Designing a minibinder against a Lentzea SARP-family activator

A surface that mixes charged side chains with small hydrophobic patches poses a chemical problem: a binder must cover the nonpolar parts without stranding charges that were well solvated in water. The site here is such a surface, on a DNA-binding transcriptional activator of the SARP family from Lentzea, and the binder is a helical protein of 68 residues. All structures and effects on binding are computed, not measured.

Target sequence: MESCRFGLLGELSIDDGALTLKASKLRALLAALLLRAGRPVSQTDLAEQIWDEPPSRANSTLQVYVVRLRQALGGFGPSVVRSSTGYRIDVDADQVDLHRFRALVARRDADARTHLGDLREALSLWRGPALADVVSEAMRFEADRLDEERLVAVERRIELEIELGAHRELVPELRTLTRRHPLRERFAEFLMLALHRGGRSADALAIYRLVHRMFADELGVRPGRRLAELHDQILCGREIGAPSCLGPLNRR

Starting binder: MKKILQFLIALGFSSRVIYFAIKNKEARKAVRKAWDKTKGLGPKKQKKKIMKVLYKLFFKYRKENWEL

In silico complex, binder last:
Amino acid sequence: MESCRFGLLGELSIDDGALTLKASKLRALLAALLLRAGRPVSQTDLAEQIWDEPPSRANSTLQVYVVRLRQALGGFGPSVVRSSTGYRIDVDADQVDLHRFRALVARRDADARTHLGDLREALSLWRGPALADVVSEAMRFEADRLDEERLVAVERRIELEIELGAHRELVPELRTLTRRHPLRERFAEFLMLALHRGGRSADALAIYRLVHRMFADELGVRPGRRLAELHDQILCGREIGAPSCLGPLNRR
Amino acid sequence: MKKILQFLIALGFSSRVIYFAIKNKEARKAVRKAWDKTKGLGPKKQKKKIMKVLYKLFFKYRKENWEL
């Protein structure tokens, strides 16, 4: 499928921008329904997703917004169906970029190269911060969760690229990712590994020192075990004739 | 501030939001103010109030810091 009819992985998009919902509450309503495309969302849940402080007649007000949404979507738009359990938008999941992203990320039967291709396609669906023009407390929380899903997919994509031997080409991207996300130790781990395998072990050790300093200065803690063990492995591997990667000497 | 940030990490705030609180001066002030106002409310209520303030600011700056 060359494009999804609905986009959540950026500003809300309908038919590649051919239709724009100008009212903020209509954008929130559509987004809430599309998050569960094809499945009902209760009136209570919709109200909580649309309003920080629900109006005194929330169900009646919601009904007005649903009428307005139906009118904005028009005769060629999907049905918004009311039932005893709430409202549903009749849209197939594969018409929504978020659900296509999740399907691509979840594929399991492929070899590493096919899986890498799926992750690259999934990541290409993103146009900007999720739900960028959808405003409410609840939708801010949802948007952050979606943006986190993207970063997890980026980590997985890089992990596969490193497994397939592309570590040298990744160094510039990993420097940027580590600078922008210094608390995500996986990016620093991948950067240290890529530098070390490229014969730049001194640079890899310097990355660890920067991360360690930032964690101490800002959080008062040390980096986690995975990063510390990688640092020790790289350090031990540079000493000719020394026992490598044994950790601290046992006390007895 | 370190104590506040460790508390937010323990409550499950994402690393992106925590780093925003480290890096942005307005966010640091808002988090400290919200922390001081909510000290006695218990962790769930404190989390809710801090999350409300911090996410509002995080979203104000989110577009400027987005990478593709």
């Amino acid at each position: 499928m060359e494009s999804c009819r609905f986009g959540l992985l950026g500003e809300l998009s309908i038919d590649d921008g051919a239709l724009t919902l100008k009212a903020s509450k209509l954008r929130a309503l559509l987004a809430a329904l599309l998050l569960r495309a094809g499945r009902p969302v209760s009136q209570t849940d919709l109200a909580e997703q649309i309003w920080d402080e629900p109006p005194s007649r929330a169900n009646s007000t919601l009904q007005v917004y649903v009428v307005r949404l139906r009118q904005a979507l028009g005769g060629f738009g999907p049905s918004v169906v009311r039932s005893s359990t709430g409202y549903r938008i009749d849209v197939d999941a594969d018409q929504v970029d978020l659900h296509r992203f999740r399907a691509l990320v979840a594929r399991r039967d492929a070899d590493a190269r096919t899986h890498l291709g799926d992750l690259r396609e999934a990541l290409s669906l993103w146009r900007g911060p999720a739900l960028a023009d959808v405003v409410s407390e609840a939708m801010r929380f949802e948007a952050d969760r979606l943006d986190e899903e993207r970063l997890v997919a980026v980590e997985r994509r890089i992990e596969l690229e490193i497994e397939l031997g592309a570590h040298r080409e990744l160094v510039p991207e990993l420097r940027t990712l580590t600078r922008r996300h210094p608390l995500r130790e996986r990016f620093a781990e991948f950067l240290m590994l890529a530098l070390h395998r490229g014969g730049r072990s001194a640079d890899a050790l310097a990355i660890y020192r920067l991360v360690h300093r930032m964690f101490a200065d800002e959080l008062g803690v040390r980096p986690g075990r995975r990063l510390a063990e990688l640092h020790d492995q790289i350090l031990c591997g540079r000493e000719i004739g020394a026992p490598s990667c044994l950790g601290p000497l046992n006390r007895r | 501030m370190k104590k506040i940030l460790q508390f937010l990490i323990a409550l499950g705030f994402s690393s992106r939001v925590i780093y925003f609180a480290i890096k942005n001066k307005e966010a640091r002030k808002a988090v400290r103010k919200a922390w001081d106002k909510t000290k006695g409310l218990g962790p769930k209520k404190q989390k809710k109030k801090i999350m409300k303030v911090l996410y509002k600011l995080f979203f104000k700056y989110r577009k400027e810091n987005w990478e593709l």

Each trial makes several binder substitutions together in the baseline, the best design so far, so no outcome can be assigned to one alone. Residues numbered above 100 belong to the target, and lower numbers to the binder unless stated otherwise.

Trial 1 changes lysine 2 to arginine, phenylalanine 59 to glycine and arginine 62 to glutamine. The variant is predicted to bind less avidly than the baseline. Arg2, in helix 1, adds a hydrogen bond to the target's Asp217 backbone. In helix 4, however, glycine gives up the ring's packing on Arg140 and Ala143, and Gln62 reduces a salt bridge with Asp147 to a neutral hydrogen bond. These losses plausibly outweigh the gain.

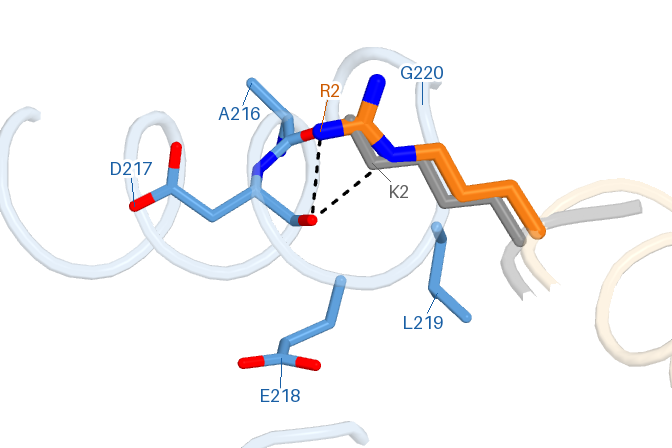
Lysine 2 to arginine near target residues Ala216 to Gly220, with the old side chain gray, the new one orange and the target's residues blue. The close-ups each come from a single predicted structure, whose polar contacts are dashed; some don't hold up in repeat predictions, and the text doesn't count them.

Trial 2 changes leucine 5 to methionine, serine 15 to leucine and arginine 16 to threonine. Compared with the baseline, these produce tighter predicted binding. Met5 keeps the contact with the target's Leu219. In helix 2, Leu15 covers Arg184 as well as Leu183, while Thr16 trades salt bridges with Asp144 and Asp147 for a hydrogen bond to Glu148. Added nonpolar contact may be worth more here than those ion pairs. This variant becomes the baseline.

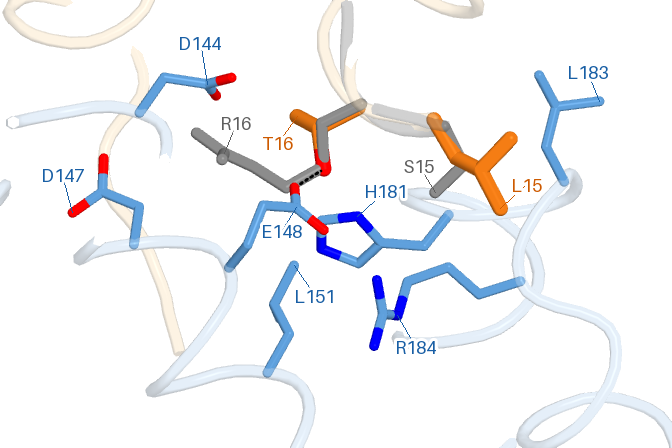
Arginine 16 to threonine and serine 15 to leucine, with target residues Asp144, Asp147, Glu148, Leu183 and Arg184.

Trial 3 changes lysine 2 to leucine, valine 17 to serine and tyrosine 55 to isoleucine. Against the baseline, the variant loses heavily on predicted affinity, and no reliable bound arrangement emerges. Tyr55, in helix 4, normally lies against the target's Arg140, Phe141 and Asp144 and hydrogen bonds to Asp144. Isoleucine has neither ring nor hydroxyl, making it a natural suspect, although Lys2's contacts are also at stake.

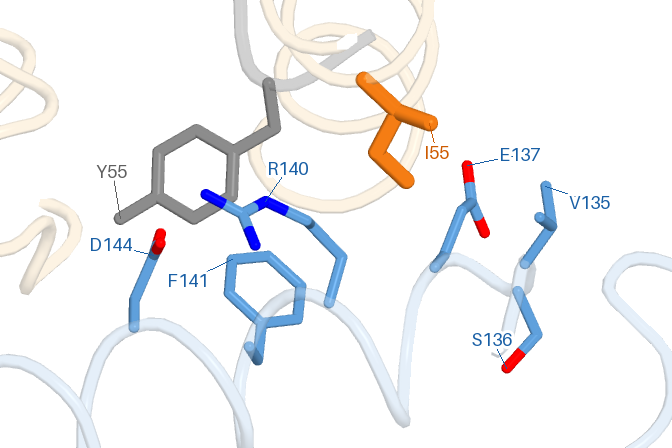
Tyrosine 55 to isoleucine, with target residues Arg140, Phe141 and Asp144.

Trial 4 changes tyrosine 19 to arginine, lysine 56 to arginine and asparagine 65 to glutamate. With these made, the binder is expected to grip far more loosely than the baseline. Arg19 keeps contact with the target's Pro182 but leaves Leu183. Arg56 pairs with Glu137 yet sits near Arg140, which probably repels it. In the binder's tail, position 65 loses its backbone hydrogen bond to Arg180.

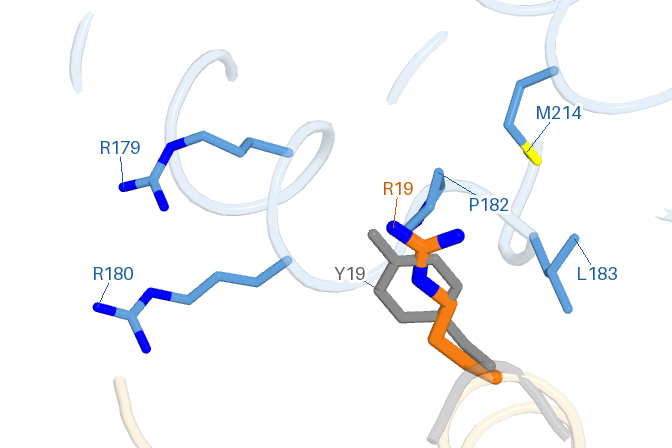
Tyrosine 19 to arginine, with target residues Arg180, Pro182 and Leu183.

Trial 5 changes tyrosine 19 to asparagine, arginine 28 to lysine and glutamate 67 to glutamine. These seem to leave predicted affinity intact, and the baseline stays. Asn19 still touches the target's Pro182 and Leu183 and adds a hydrogen bond to the Arg180 backbone, so a ring appears unnecessary here. Lys28, in helix 3, drops the salt bridge with Glu218, while Gln67 holds Arg180 through a hydrogen bond in place of an ion pair.

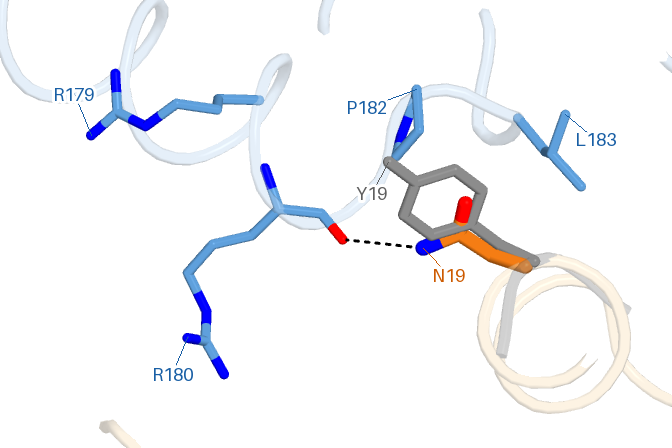
Tyrosine 19 to asparagine, with target residues Arg180, Pro182 and Leu183.

Trial 6 changes isoleucine 18 to leucine, phenylalanine 59 to leucine and glutamate 67 to glutamine. The variant is predicted to bind far less avidly than the baseline. Both leucines keep their predecessors' partners: Leu183 for position 18, Ala132 and Arg140 for 59. This time Gln67 loses Arg180, and helix 1 loses contacts with Asp217 and Leu219. Since Gln67 was tolerated before, the combination may matter more than that substitution itself.

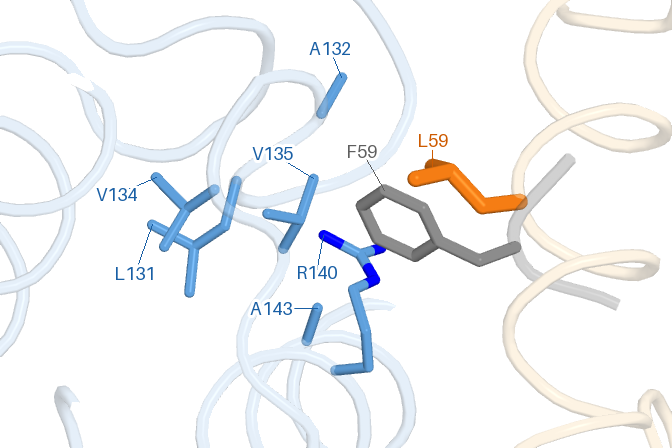
Phenylalanine 59 to leucine, with target residues Ala132, Val135 and Arg140.

Trial 7 changes isoleucine 9 to leucine, serine 14 to threonine and glutamate 67 to lysine. Relative to the baseline, these produce much looser predicted binding. Leu9, in helix 1, slips off the target's Leu219, whereas Thr14 preserves its loop's hydrogen bond to Asp144. Lys67 still touches Arg180 but cannot form a salt bridge with it, and Asn65 loses its bond there too. The charge reversal probably unsettles the tail.

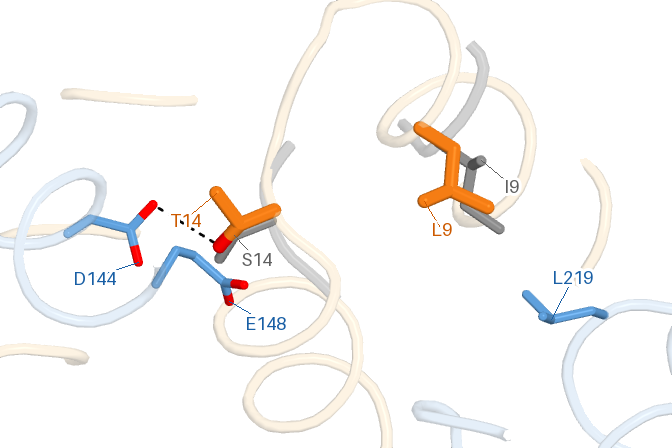
Serine 14 to threonine and isoleucine 9 to leucine, with target residues Asp144, Glu148 and Leu219.

Trial 8 changes isoleucine 22 to methionine, lysine 63 to glycine and leucine 68 to phenylalanine. The variant loses by a wide margin to the baseline on predicted affinity. The contacts explain little: Met22 gains the target's Leu183, Phe68 gains Gly128, and Lys63 only grazed Pro129. Asn65 does lose its bond to Arg180, perhaps because glycine loosens helix 4 just before the tail.

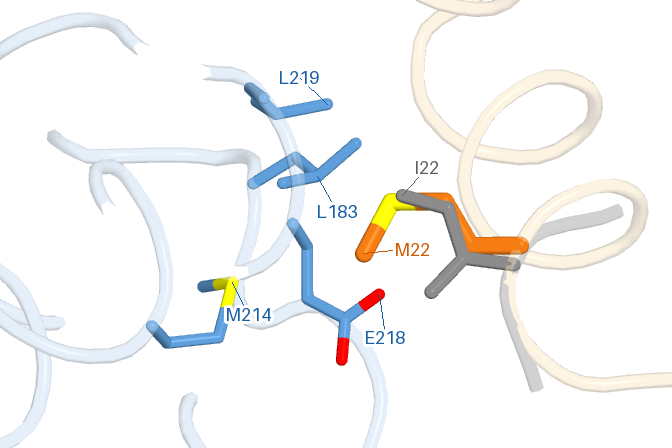
Isoleucine 22 to methionine, with target residues Leu183, Glu218 and Leu219.

Trial 9 changes lysine 2 to arginine, tyrosine 55 to glutamate and arginine 62 to serine. The binder is now expected to grip far more loosely than the baseline, and its position on the target is uncertain. Glutamate would put a negative charge where the tyrosine bonded to Asp144, and serine cannot replace the arginine's salt bridge with Asp147. Both look ill suited to this acidic stretch of target helix.

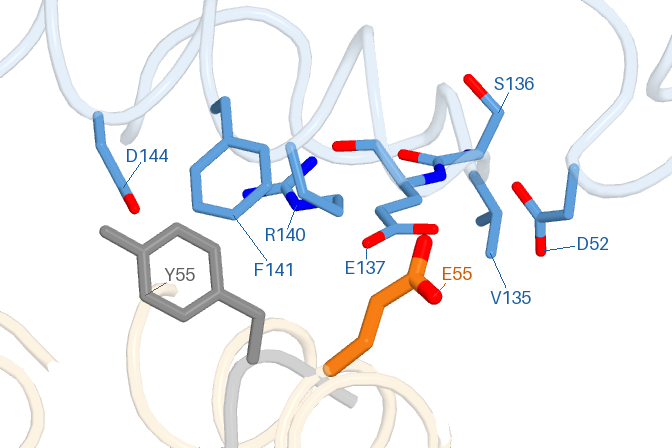
Tyrosine 55 to glutamate, with target residues Glu137, Arg140, Phe141 and Asp144.

Trial 10 changes glutamine 6 to arginine, valine 17 to alanine and leucine 68 to glutamine. These seem to enhance predicted affinity over the baseline. Their own contacts hardly say why: Arg6 keeps the hydrogen bond to the target's Leu219 backbone, Ala17 still only brushes Asp144, and Gln68 has no stable partner. Elsewhere, Lys2 gains Glu218, Phe58 gains Asp144 and Phe59 gains Val135, while Met5 leaves Leu219, suggesting that the binder settles a little differently. This variant becomes the baseline.

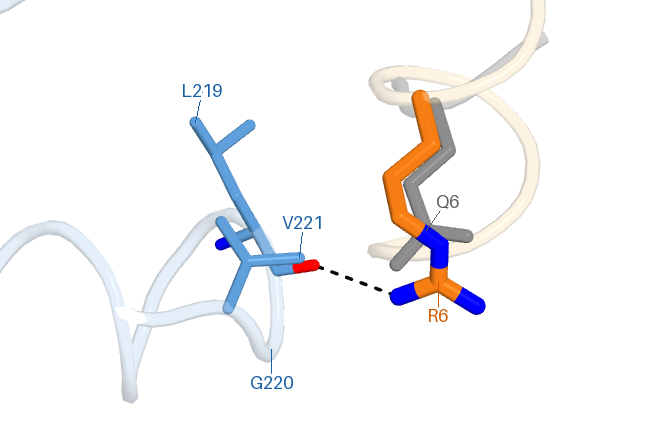
Glutamine 6 to arginine, with target residues Leu219, Gly220 and Val221.

Trial 11 changes isoleucine 9 to leucine, isoleucine 22 to methionine and phenylalanine 59 to glycine. The variant is predicted to bind less avidly than the new baseline. Leu9 holds the target's Leu219 this time, and Met22 adds Leu183 and Leu219. Glycine, though, abandons Ala132, Val135 and Arg140, and Lys56 also leaves Arg140. The extra contact from helix 2 apparently cannot make up for the missing ring.

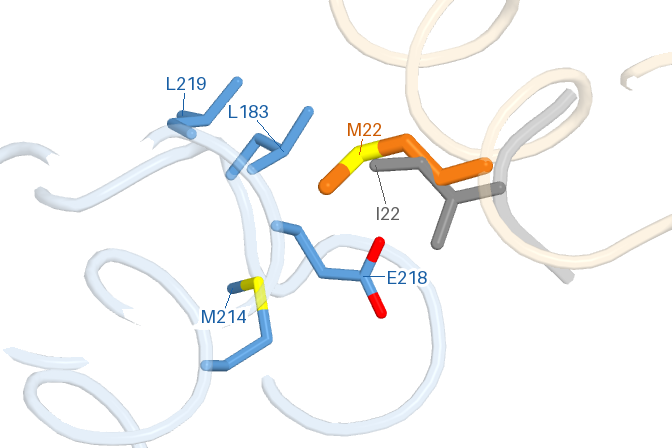
Isoleucine 22 to methionine, with target residues Leu183, Met214, Glu218 and Leu219.

Trial 12 changes isoleucine 9 to threonine, leucine 15 to glutamate and arginine 62 to histidine. Compared with the baseline, these produce far looser predicted binding. Thr9 and Arg6 both lose the target's Leu219. Glu15 pairs with Arg184 but leaves Leu183 and approaches the like-charged Glu148. His62 hydrogen bonds to Asp147, without the arginine's salt bridge or its bond to the Ala130 backbone. Each substitution could contribute.

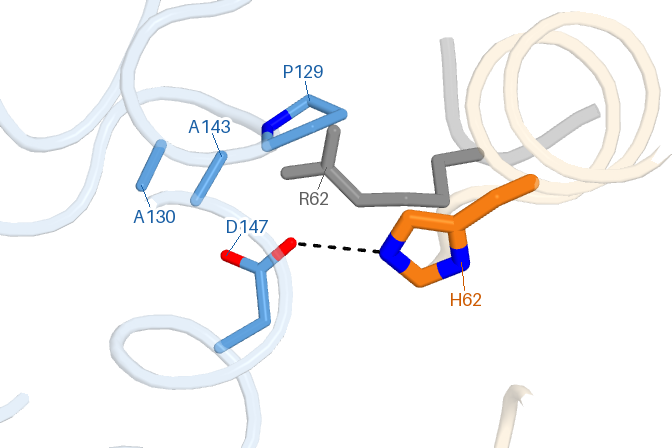
Arginine 62 to histidine, with target residues Pro129, Ala130, Ala143 and Asp147.

Trial 13 changes leucine 15 to phenylalanine, tyrosine 55 to tryptophan and lysine 56 to aspartate. Against the baseline, the variant loses on predicted affinity. Phe15 touches the target's Leu183 but no longer Arg184. Trp55 preserves the tyrosine's packing without its hydrogen bond to Asp144, and Asp56 forms a salt bridge with Arg140. The decline is smaller than with isoleucine or glutamate at 55, consistent with a ring doing part of the work.

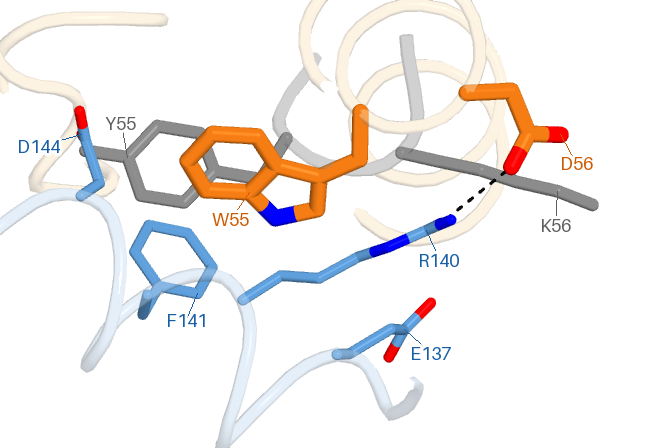
Tyrosine 55 to tryptophan and lysine 56 to aspartate, with target residues Glu137, Arg140, Phe141 and Asp144.

Trial 14 changes phenylalanine 59 to valine, asparagine 65 to glutamate and glutamate 67 to leucine. Once these are made, the binder is expected to grip much more loosely than the baseline, with no dependable model of the complex. In this baseline Glu67 forms salt bridges with the target's Arg150 and Arg180 and a hydrogen bond to His181, which leucine cannot do. Even glycine at 59 accompanied milder losses, so the tail substitutions probably share the cost.

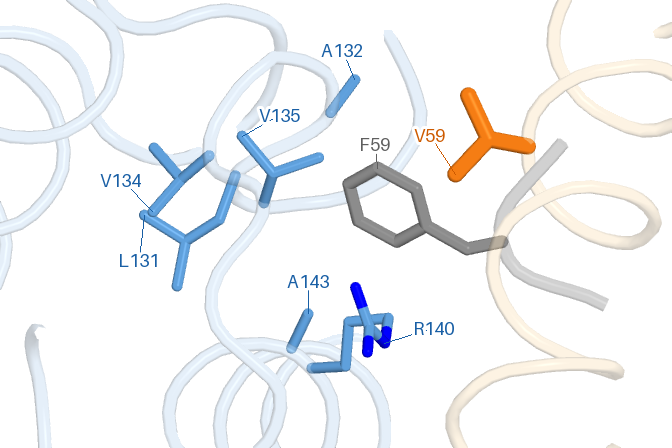
Phenylalanine 59 to valine, with target residues Ala132, Val135 and Arg140.

Trial 15 changes serine 14 to lysine, lysine 48 to arginine and glutamate 67 to asparagine. These seem to diminish predicted affinity sharply from the baseline, and the binder cannot be placed with confidence. Lys48 had no lasting target contact. Lysine may be too long for the serine's place by Asp144 and Glu148, and the short, neutral asparagine cannot reproduce the salt bridges to Arg150 and Arg180.

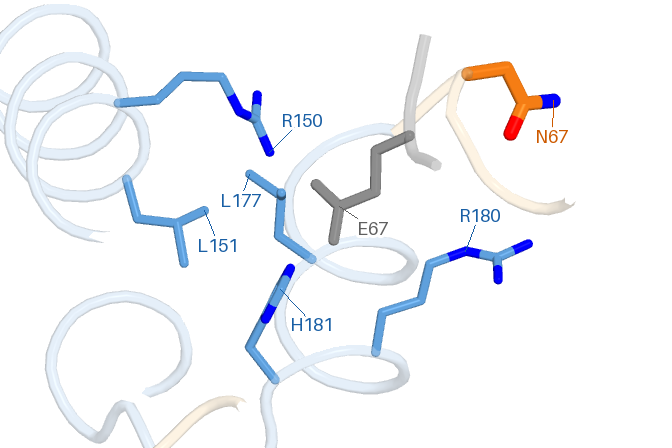
Glutamate 67 to asparagine, with target residues Arg150, Arg180 and His181.

Trial 16 changes lysine 2 to isoleucine, lysine 56 to tryptophan and glutamate 67 to glutamine. The variant is predicted to bind far less avidly than the baseline. Ile2 keeps Leu219 and gains Gly220 but leaves the target's acidic Asp217 and Glu218, and Trp56 merely retains Arg140. Gln67 hydrogen bonds to both Arg150 and Arg180 but loses the salt bridges and His181. Charge at 67 may count for more than in trial 5, now that Glu67 engages Arg150 too.

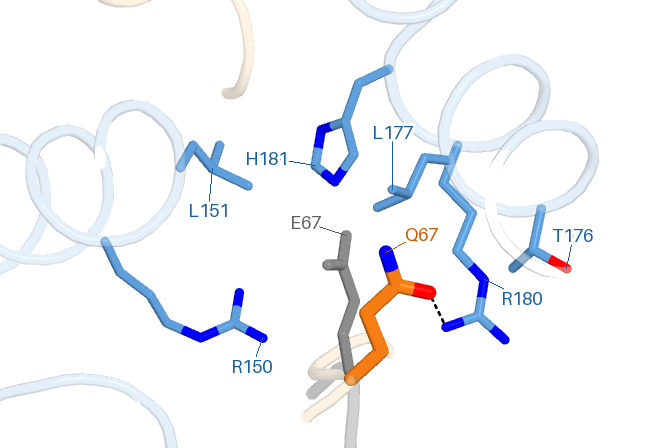
Glutamate 67 to glutamine, with target residues Arg150, Arg180 and His181.

Trial 17 changes lysine 2 to histidine, phenylalanine 59 to glutamine and arginine 62 to asparagine. Compared with the baseline, these produce much looser predicted binding, and no trustworthy binding mode is found. Glutamine puts a polar group where the ring met the target's Ala132 and Val135, and asparagine lacks the arginine's reach and charge for Ala130 and Asp147. Together they probably weaken the hold of helix 4.

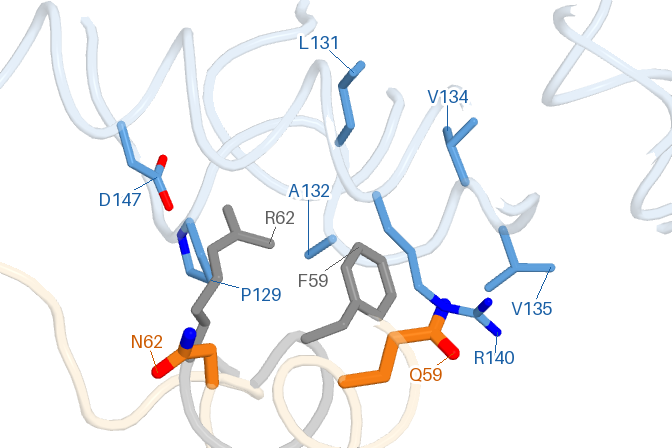
Phenylalanine 59 to glutamine and arginine 62 to asparagine, laid onto the earlier design's pose, with target residues Pro129, Ala132, Val135, Arg140 and Asp147.

The best design overall comes from trial 10 and carries Met5, Arg6, Leu15, Thr16, Ala17 and Gln68. It is predicted to bind better than the starting design, with a confidently modelled interface.

Final binder: MKKIMRFLIALGFSLTAIYFAIKNKEARKAVRKAWDKTKGLGPKKQKKKIMKVLYKLFFKYRKENWEQ

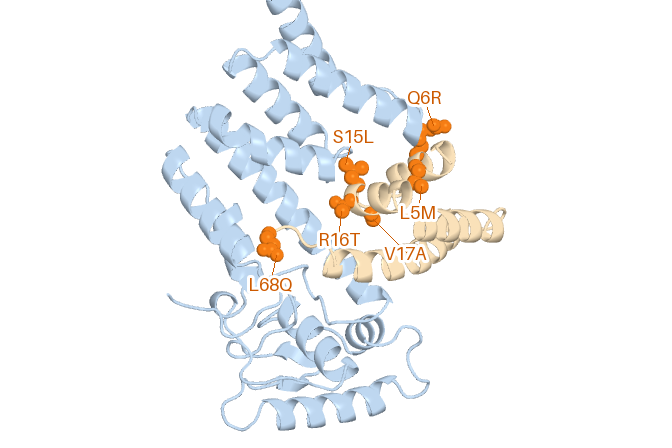
The whole final complex, with the target pale blue, the binder pale orange and the side chains that differ from the start as orange spheres.

The predictions favor an interface built on helix 4 of the binder: tyrosine at 55 to cover the target's Phe141 and bond to Asp144, phenylalanine at 59 against Ala132, Val135 and Arg140, and arginine at 62 to reach Asp147 and the Ala130 backbone. In the tail, they favor glutamate at 67 among Arg150, Arg180 and His181, beside Asn65 and the untested Trp66, which covers the target's Trp126 to Pro129. Toward the other end of the site, they favor small hydroxyl side chains at 14 and 16 by Asp144 and Glu148, leucine at 15 on Leu183, isoleucine at 9 on Leu219, and lysine at 2 beside Asp217 and Glu218. Position 19 accepts asparagine as well as tyrosine. With the caution that no substitution was tried alone, the predictions argue against removing the rings at 55 and 59, shortening 62, dropping or reversing the charge at 67, and placing like charges beside the target's Arg140, Asp144 or Glu148.